# Reading a minibinder interface, mutant by mutant

The target is a MaoC-like domain-containing protein from unclassified Candidatus Rokubacteria. The site centers on an exposed beta strand, where an 85-residue minibinder pairs a strand of its own and lays its first helix alongside.

Target sequence: MPRYYFEDFKVGDAWVFGTWSLSKEEMLAFAREHDPQPIHADEAAAARTPFGGVIASGWQTTLRCIRMFVDGLMAETAGLASPGLDELRWHKPVRAGEVISARAEVIEVGESRSRPDRGRVHFLISGVDAGGEPVMSAKGFFFVARRPPAQP

Starting binder: SFSPTERLAIVMYLYARYLAEEKGWSQEQVKKRMAELLEFLKKRGAGKGISFDSKGLVVKFRANPETAKAIEEVLKSEELKKFLQ

Predicted starting complex, target first:
Amino acid sequence: MPRYYFEDFKVGDAWVFGTWSLSKEEMLAFAREHDPQPIHADEAAAARTPFGGVIASGWQTTLRCIRMFVDGLMAETAGLASPGLDELRWHKPVRAGEVISARAEVIEVGESRSRPDRGRVHFLISGVDAGGEPVMSAKGFFFVARRPPAQP
Amino acid sequence: SFSPTERLAIVMYLYARYLAEEKGWSQEQVKKRMAELLEFLKKRGAGKGISFDSKGLVVKFRANPETAKAIEEVLKSEELKKFLQ
Repeated sequence: MPRYYFEDFKVGDAWVFGTWSLSKEEMLAFAREHDPQPIHADEAAAARTPFGGVIASGWQTTLRCIRMFVDGLMAETAGLASPGLDELRWHKPVRAGEVISARAEVIEVGESRSRPDRGRVHFLISGVDAGGEPVMSAKGFFFVARRPPAQP
Repeated sequence: SFSPTERLAIVMYLYARYLAEEKGWSQEQVKKRMAELLEFLKKRGAGKGISFDSKGLVVKFRANPETAKAIEEVLKSEELKKFLQ
């Protein structure tokens, strides 16, 4: 039984889901498989850039934040699907060992006129650094079921 | 920059992580201590719209202009510093 239904979400609701970090080994392995740009996948090449070393693939930082959003909220929510993201931004580089806080905020809720058993919840999902500045942000919405009617 | 409520939520999360990871407290001990922190905040008008999830480390919050001043005062207070030690 889901813990949260559409009616439980209001604009301005927000969550801090915890923190994550990446080892250099994790960053290199991910980049070599999925995003093999030299700044992510090649220590020697990255050392010669203004970054001075490898930085995490933005896709990896996004997946870390999404996993925590799922574990902290959506796994207990009566979710029906998401049509995708309407925005994804990588604001700052993320380095090995850096601690990033994952959070989300409800930025819009909306009715579904054609499907009265559900509504739309629009989230801003972010990773933020120790200074409180975003390193990654994504906007997307989920269809969420309405709470079942009480038994007669 | 972060709202006062969001700054407080981050402080609460970092404290819970400190208790669990550095002091080695069990999940049950951490949850009990964080409930005490929430009561401490409520007594000072700073806890409204803040709660913990069933997993014990997720801080749910809602920005609230009416409590923002109280939260600012708590964040810089000696009493909170002593509580977190």

At the start, binder Val59 and Phe61 form backbone hydrogen bonds with target Val16 and Ala14, while binder Glu6 and Arg62 form salt bridges with target Arg103 and Asp13.

All structures and binding changes here are computed predictions, not observations. Each mutant is made from, and compared with, the best binder so far: the working design.

## 1. Glu6 and Ala9

Any binding penalty from asparagine in place of Glu6 and leucine in place of Ala9?

Result: Yes, a predicted penalty.

Asparagine lacks the charge that pairs Glu6 with target Arg103, and leucine adds bulk where Ala9 grazes target Val16. Either could matter, but the mutant cannot be placed reliably on the target.

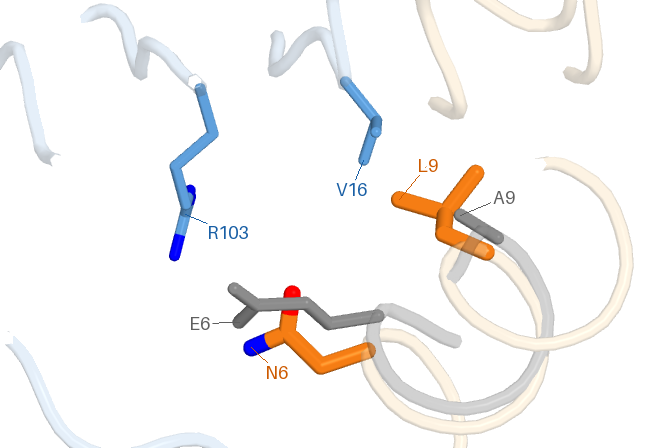
Asn6 and Leu9 overlaid on the earlier pose near target Val16 and Arg103, with old side chains gray, new ones orange and target residues blue. Throughout, dashed lines are the polar contacts of just the one model drawn; the discussion ignores those that don't recur across predictions.

## 2. Lys60 and Phe61

Would tryptophan in place of both Lys60 and Phe61 make binding worse or better?

Result: Worse, by prediction.

Lys60 rests against target Asp13 and Trp15, and Phe61 against Ala14, Trp15 and Val16. The larger rings may crowd the paired strands, though there is no dependable structure to check.

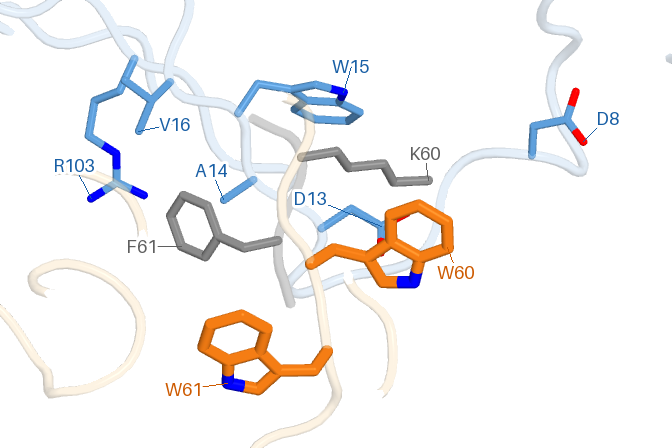
Trp60 and Trp61 overlaid on the earlier pose near target Asp13, Ala14, Trp15 and Val16.

## 3. Lys60 and Phe61 again

Before we order it, does arginine in place of Lys60, with lysine in place of Phe61, hurt binding?

Result: Yes, predicted binding suffers badly.

Arginine preserves the charge at position 60, while lysine puts a charge where a ring meets nonpolar target residues. The second change looks more disruptive, but the pose is uncertain and neither is tested alone.

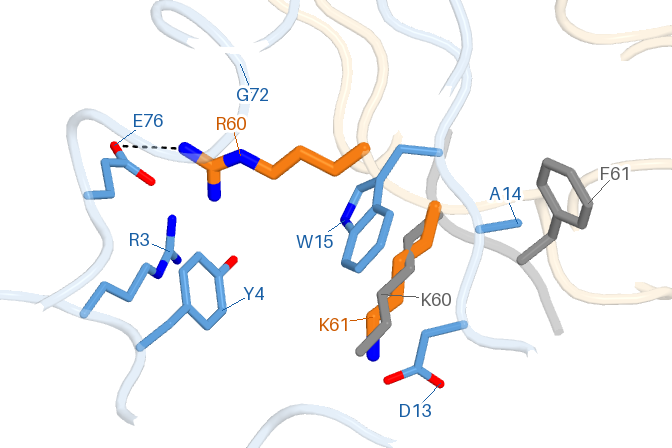
Arg60 and Lys61, with target residues including Asp13, Ala14 and Trp15.

## 4. Arg62

Say we put phenylalanine in place of Arg62. Gain, loss, or no real change?

Result: A large predicted loss.

Arg62 pairs with target Asp13 and hydrogen-bonds to the backbone of target Val11. A phenyl ring can do neither, which may be why no convincing pose emerges.

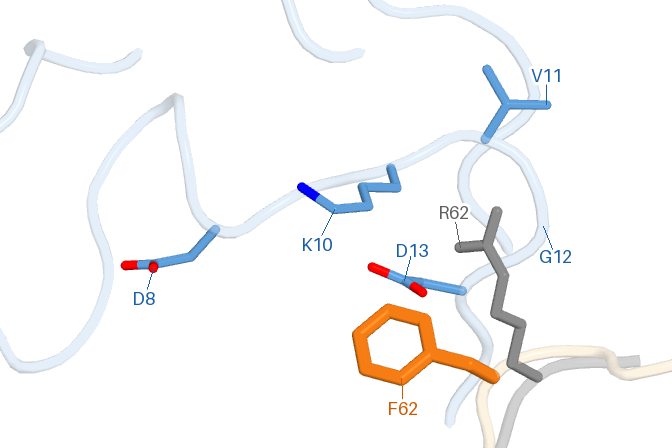
Phe62 overlaid on the earlier pose near target Val11, Gly12 and Asp13.

## 5. Tyr13

Any binding penalty from alanine in place of Tyr13?

Result: None; it's a large predicted bonus.

Tyrosine touches target Val16, Gly18 and Thr19 and hydrogen-bonds to the Thr19 backbone. Alanine keeps only Val16, but binder Ile10, Leu14 and Arg17 now settle against target Val16, Thr19 and Gly18, respectively.

Removing the ring seems to let the helix seat better, outweighing even the loss of binder Arg17's hydrogen bond to Thr19 and binder Phe61's contact with Val16. This becomes the working design.

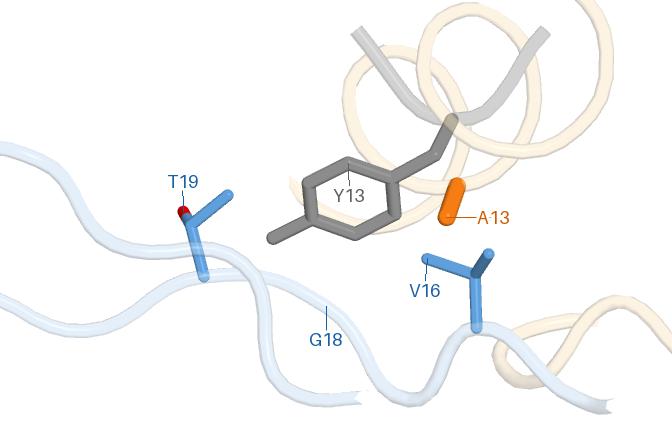
Alanine in place of Tyr13, beside target Val16, Gly18 and Thr19.

## 6. Arg62 again

Hypothetically, would glutamate in place of Arg62 make binding worse or better?

Result: Far worse, in the model.

Arginine's links to target Val11, Gly12 and Asp13 give way to a negative charge near Asp13, probably turning attraction into repulsion. Binder Arg17 also loses touch with target Gly18.

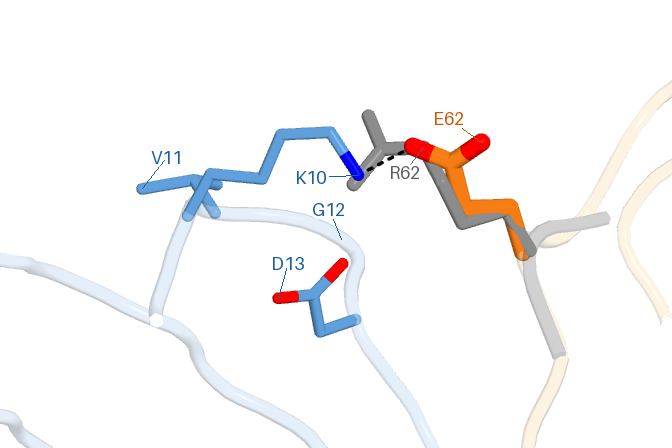
Glutamate in place of Arg62, beside target Val11, Gly12 and Asp13.

## 7. Leu14 and Gly56

Before they go on the order sheet, do lysine in place of Leu14 and histidine in place of Gly56 hurt binding?

Result: No, they are predicted to help.

Lys14 keeps leucine's contact with target Thr19. Where glycine has no steady partner, His56 lies against target Gly72 and Glu76 and hydrogen-bonds to Glu76 and the Asp71 backbone. Binder Asp53 and Lys55 gain salt bridges to target Arg3 and Glu76.

The wider interface plausibly explains the gain, though the credit belongs to the pair. Both join the working design.

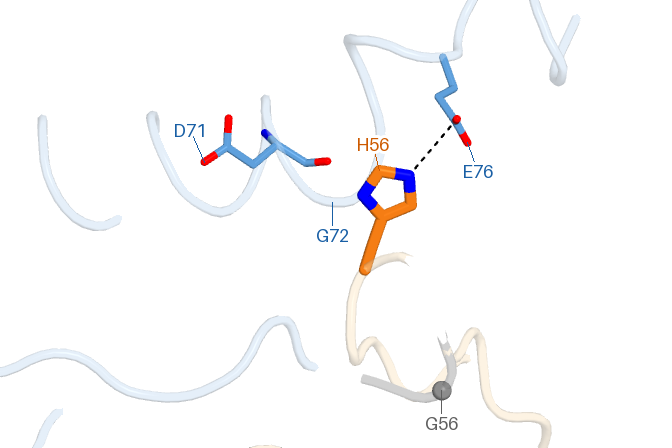
Histidine in place of Gly56 near target Asp71, Gly72 and Glu76, with the old binder overlaid on the new pose.

## 8. Ala9 and Val59

Say we engineer proline in place of Ala9 and tryptophan in place of Val59. Gain, loss, or no change?

Result: A large computed loss.

Proline tends to break helices, and tryptophan might disturb the strand where Val59 pairs with target Val16. Without a trustworthy pose, both remain guesses.

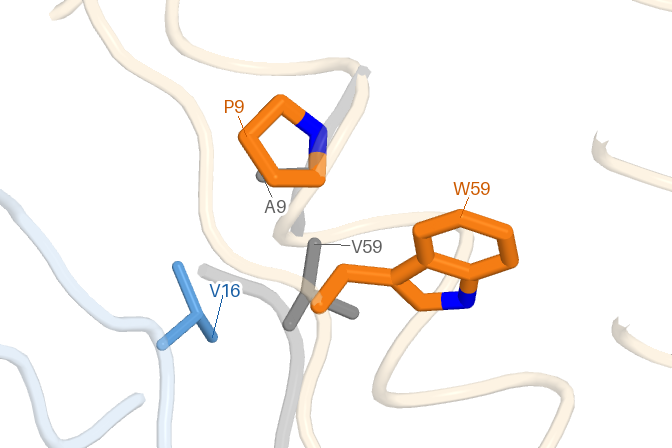
Pro9 and Trp59 overlaid on the earlier pose near target Val16.

## 9. Ile10 and Lys60

Any penalty from valine in place of Ile10 and asparagine in place of Lys60?

Result: Yes, a heavy predicted penalty.

Val10 still touches target Val16, while Asn60 keeps target Trp15 but loses Asp13. Less nonpolar surface and less positive charge may contribute, but these modest contact changes hardly explain so large a drop.

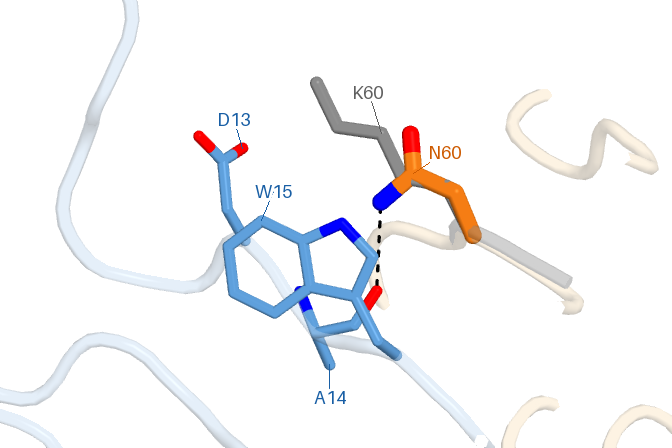
Asparagine in place of Lys60, beside target Asp13, Ala14 and Trp15.

## 10. Phe2 and Arg62

Would tryptophan in place of Phe2, with glycine in place of Arg62, make binding worse or better?

Result: Worse, as modelled.

Trp2 keeps the contacts with target Val128 and Gly132 and adds a hydrogen bond to the Gly132 backbone. Gly62 only brushes target Gly12, and losing arginine's salt bridge and hydrogen bond probably outweighs that addition.

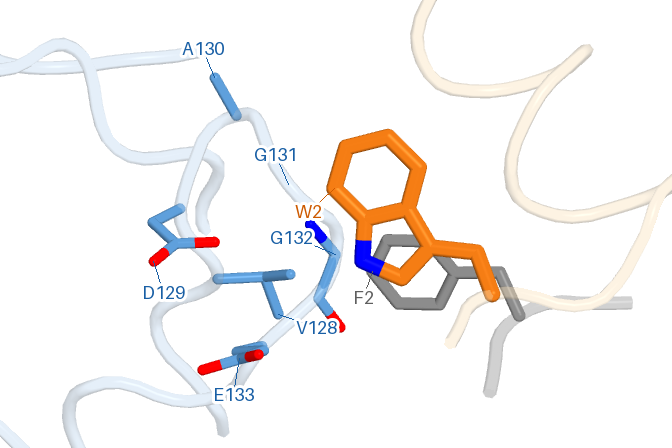
Tryptophan in place of Phe2, beside the target stretch from Val128 to Glu133.

## 11. Ala9

Before we order isoleucine in place of Ala9, does it hurt binding?

Result: Yes, predicted binding suffers greatly.

Ala9 scarcely meets target Val16, yet a light contact need not mean spare room. Bulky, beta-branched isoleucine may keep the helix from seating, although no reliable pose confirms this.

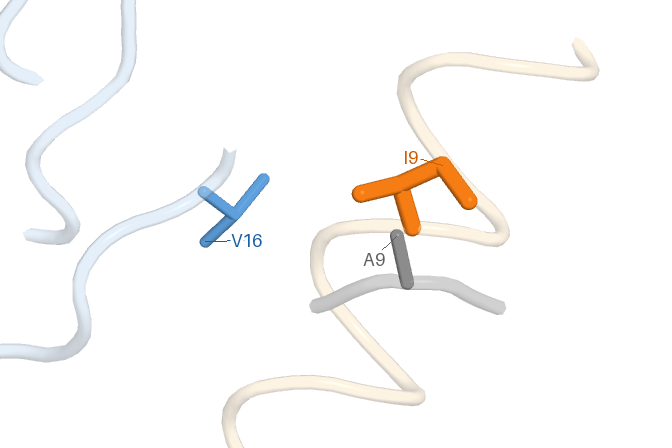
Isoleucine in place of Ala9, with target Val16.

## 12. Glu6 and Ile10

Say we put isoleucine in place of Glu6 and phenylalanine in place of Ile10. Gain, loss, or neither?

Result: A large predicted loss.

Phe10 keeps target Val16 and reaches Ser101 and Val128, and binder His56 gains packing against target Asp71. However, Ile6 cannot form the salt bridge to target Arg103, and binder Lys14 leaves target Thr19. The extra packing apparently fails to compensate.

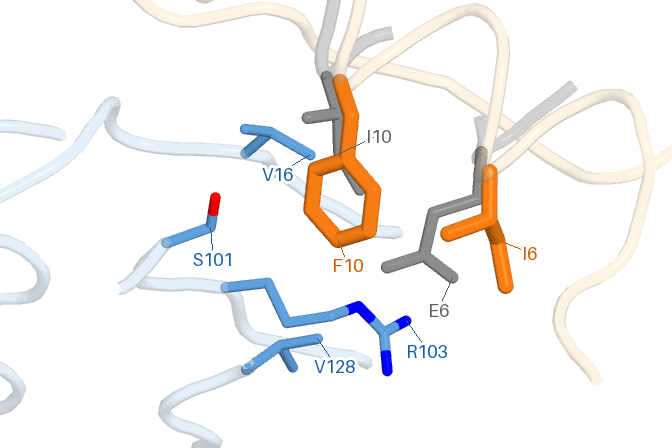
Ile6 and Phe10, with target Val16, Ser101, Arg103 and Val128.

## 13. Phe2 and Val58

Any penalty from leucine in place of Phe2 and methionine in place of Val58?

Result: None; the prediction is a bonus.

Leu2 keeps target Gly132 but gives up Val128. Met58, like valine, touches target Trp15, Phe17 and Gly72. Binder Ile10 gains target Ser101, while binder His56 and Lys60 lose packing against target Glu76 and Asp13.

Flexible methionine may fit its patch better, but the contacts do not settle the cause. Both mutations enter the working design.

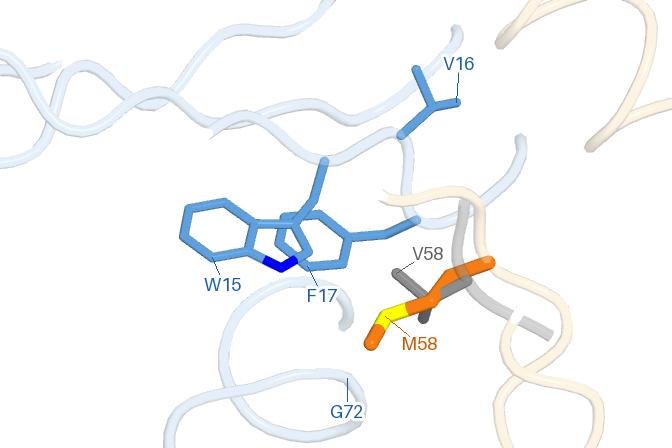
Methionine in place of Val58, beside target Trp15, Val16, Phe17 and Gly72.

## 14. His56 and Leu57

Hypothetically, would isoleucine in place of His56 and tyrosine in place of Leu57 make binding worse or better?

Result: Far worse, by prediction.

Ile56 still touches target Gly72 but loses histidine's hydrogen bonds to Asp71 and Glu76, a plausible cost. Tyr57, like leucine, only skims the target. Binder Ile10 and Met58 also lose contact with target Ser101 and Gly72.

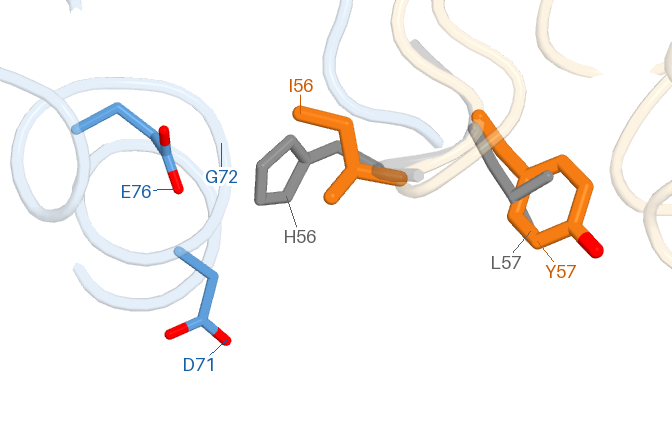
Ile56 and Tyr57, with target Asp71, Gly72 and Glu76.

## 15. Arg62 revisited

Before it goes on the order sheet, does leucine in place of Arg62 hurt binding?

Result: Yes, computed binding falls sharply.

The mutant has no clear pose. Leucine offers neither a charge for target Asp13 nor a side-chain hydrogen bond for Val11, suggesting that hydrocarbon bulk cannot replace arginine's polar tip.

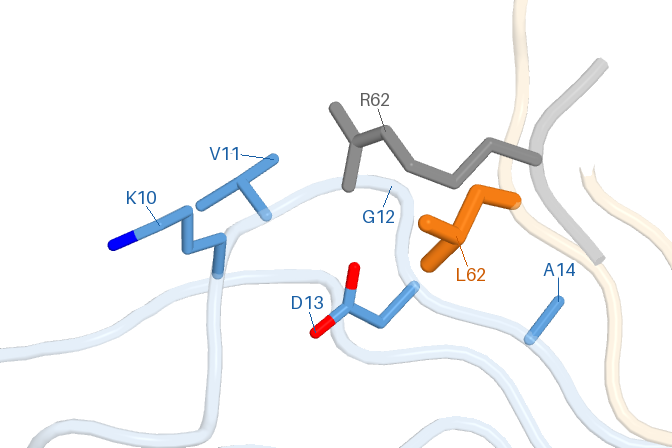
Leucine in place of Arg62, with target Val11, Gly12 and Asp13.

## 16. Glu6 and Ala9 again

Say we engineer arginine in place of Glu6 and leucine in place of Ala9. Gain, loss, or no real change?

Result: A large modelled loss.

Arg6 finds a salt bridge with target Glu105 but lies against the like-charged Arg103. Binder Leu9, Ile10 and Ala63 gain packing against target Val16, Val128 and Gly12, and Ala63 adds a backbone hydrogen bond to target Asp13.

Meanwhile, binder Lys14 leaves target Thr19, and binder Asp53 and Lys55 lose their salt bridges. Repulsion and added bulk may be shifting the whole binder.

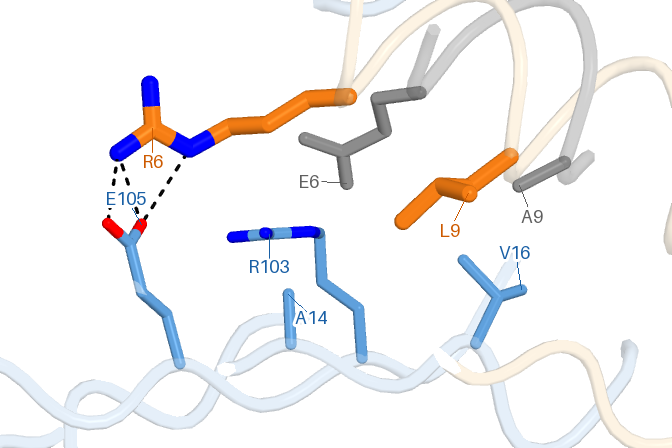
Arg6 and Leu9, with target Ala14, Val16, Arg103 and Glu105.

## What this target wants

The best design is mutant 13, predicted to bind far better than the start. It carries Leu2, Ala13, Lys14, His56 and Met58.

Final binder: SLSPTERLAIVMAKYARYLAEEKGWSQEQVKKRMAELLEFLKKRGAGKGISFDSKHLMVKFRANPETAKAIEEVLKSEELKKFLQ

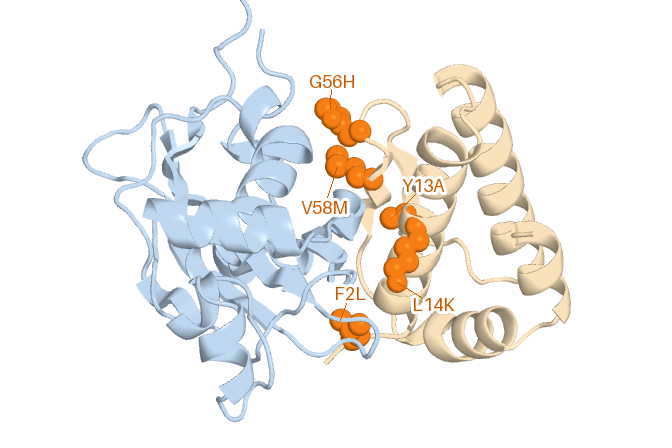
The final complex, with the target pale blue, the binder pale orange and side chains that differ from the start as orange spheres.

The predictions favor a binder strand that pairs with target Val16 and Ala14 through Val59 and Phe61, with Met58, Lys60 and Phe61 gathered against target Trp15. On the helix, they favor small residues at positions 9 and 13, with nonpolar Ile10 against target Val16.

Around that core, they favor matched polar partners: binder Arg62 for target Asp13, binder Glu6 for target Arg103, and a hydrogen-bonding histidine at 56 for target Asp71 and Glu76. Binder Asp53 and Lys55 add salt bridges nearby.

The evidence is cleanest at positions 9, 13 and 62, since the other mutations come only in pairs. The predictions argue against bulk at 9 or 13, nonpolar replacements for the polar anchors, and like charges facing target Asp13 or Arg103.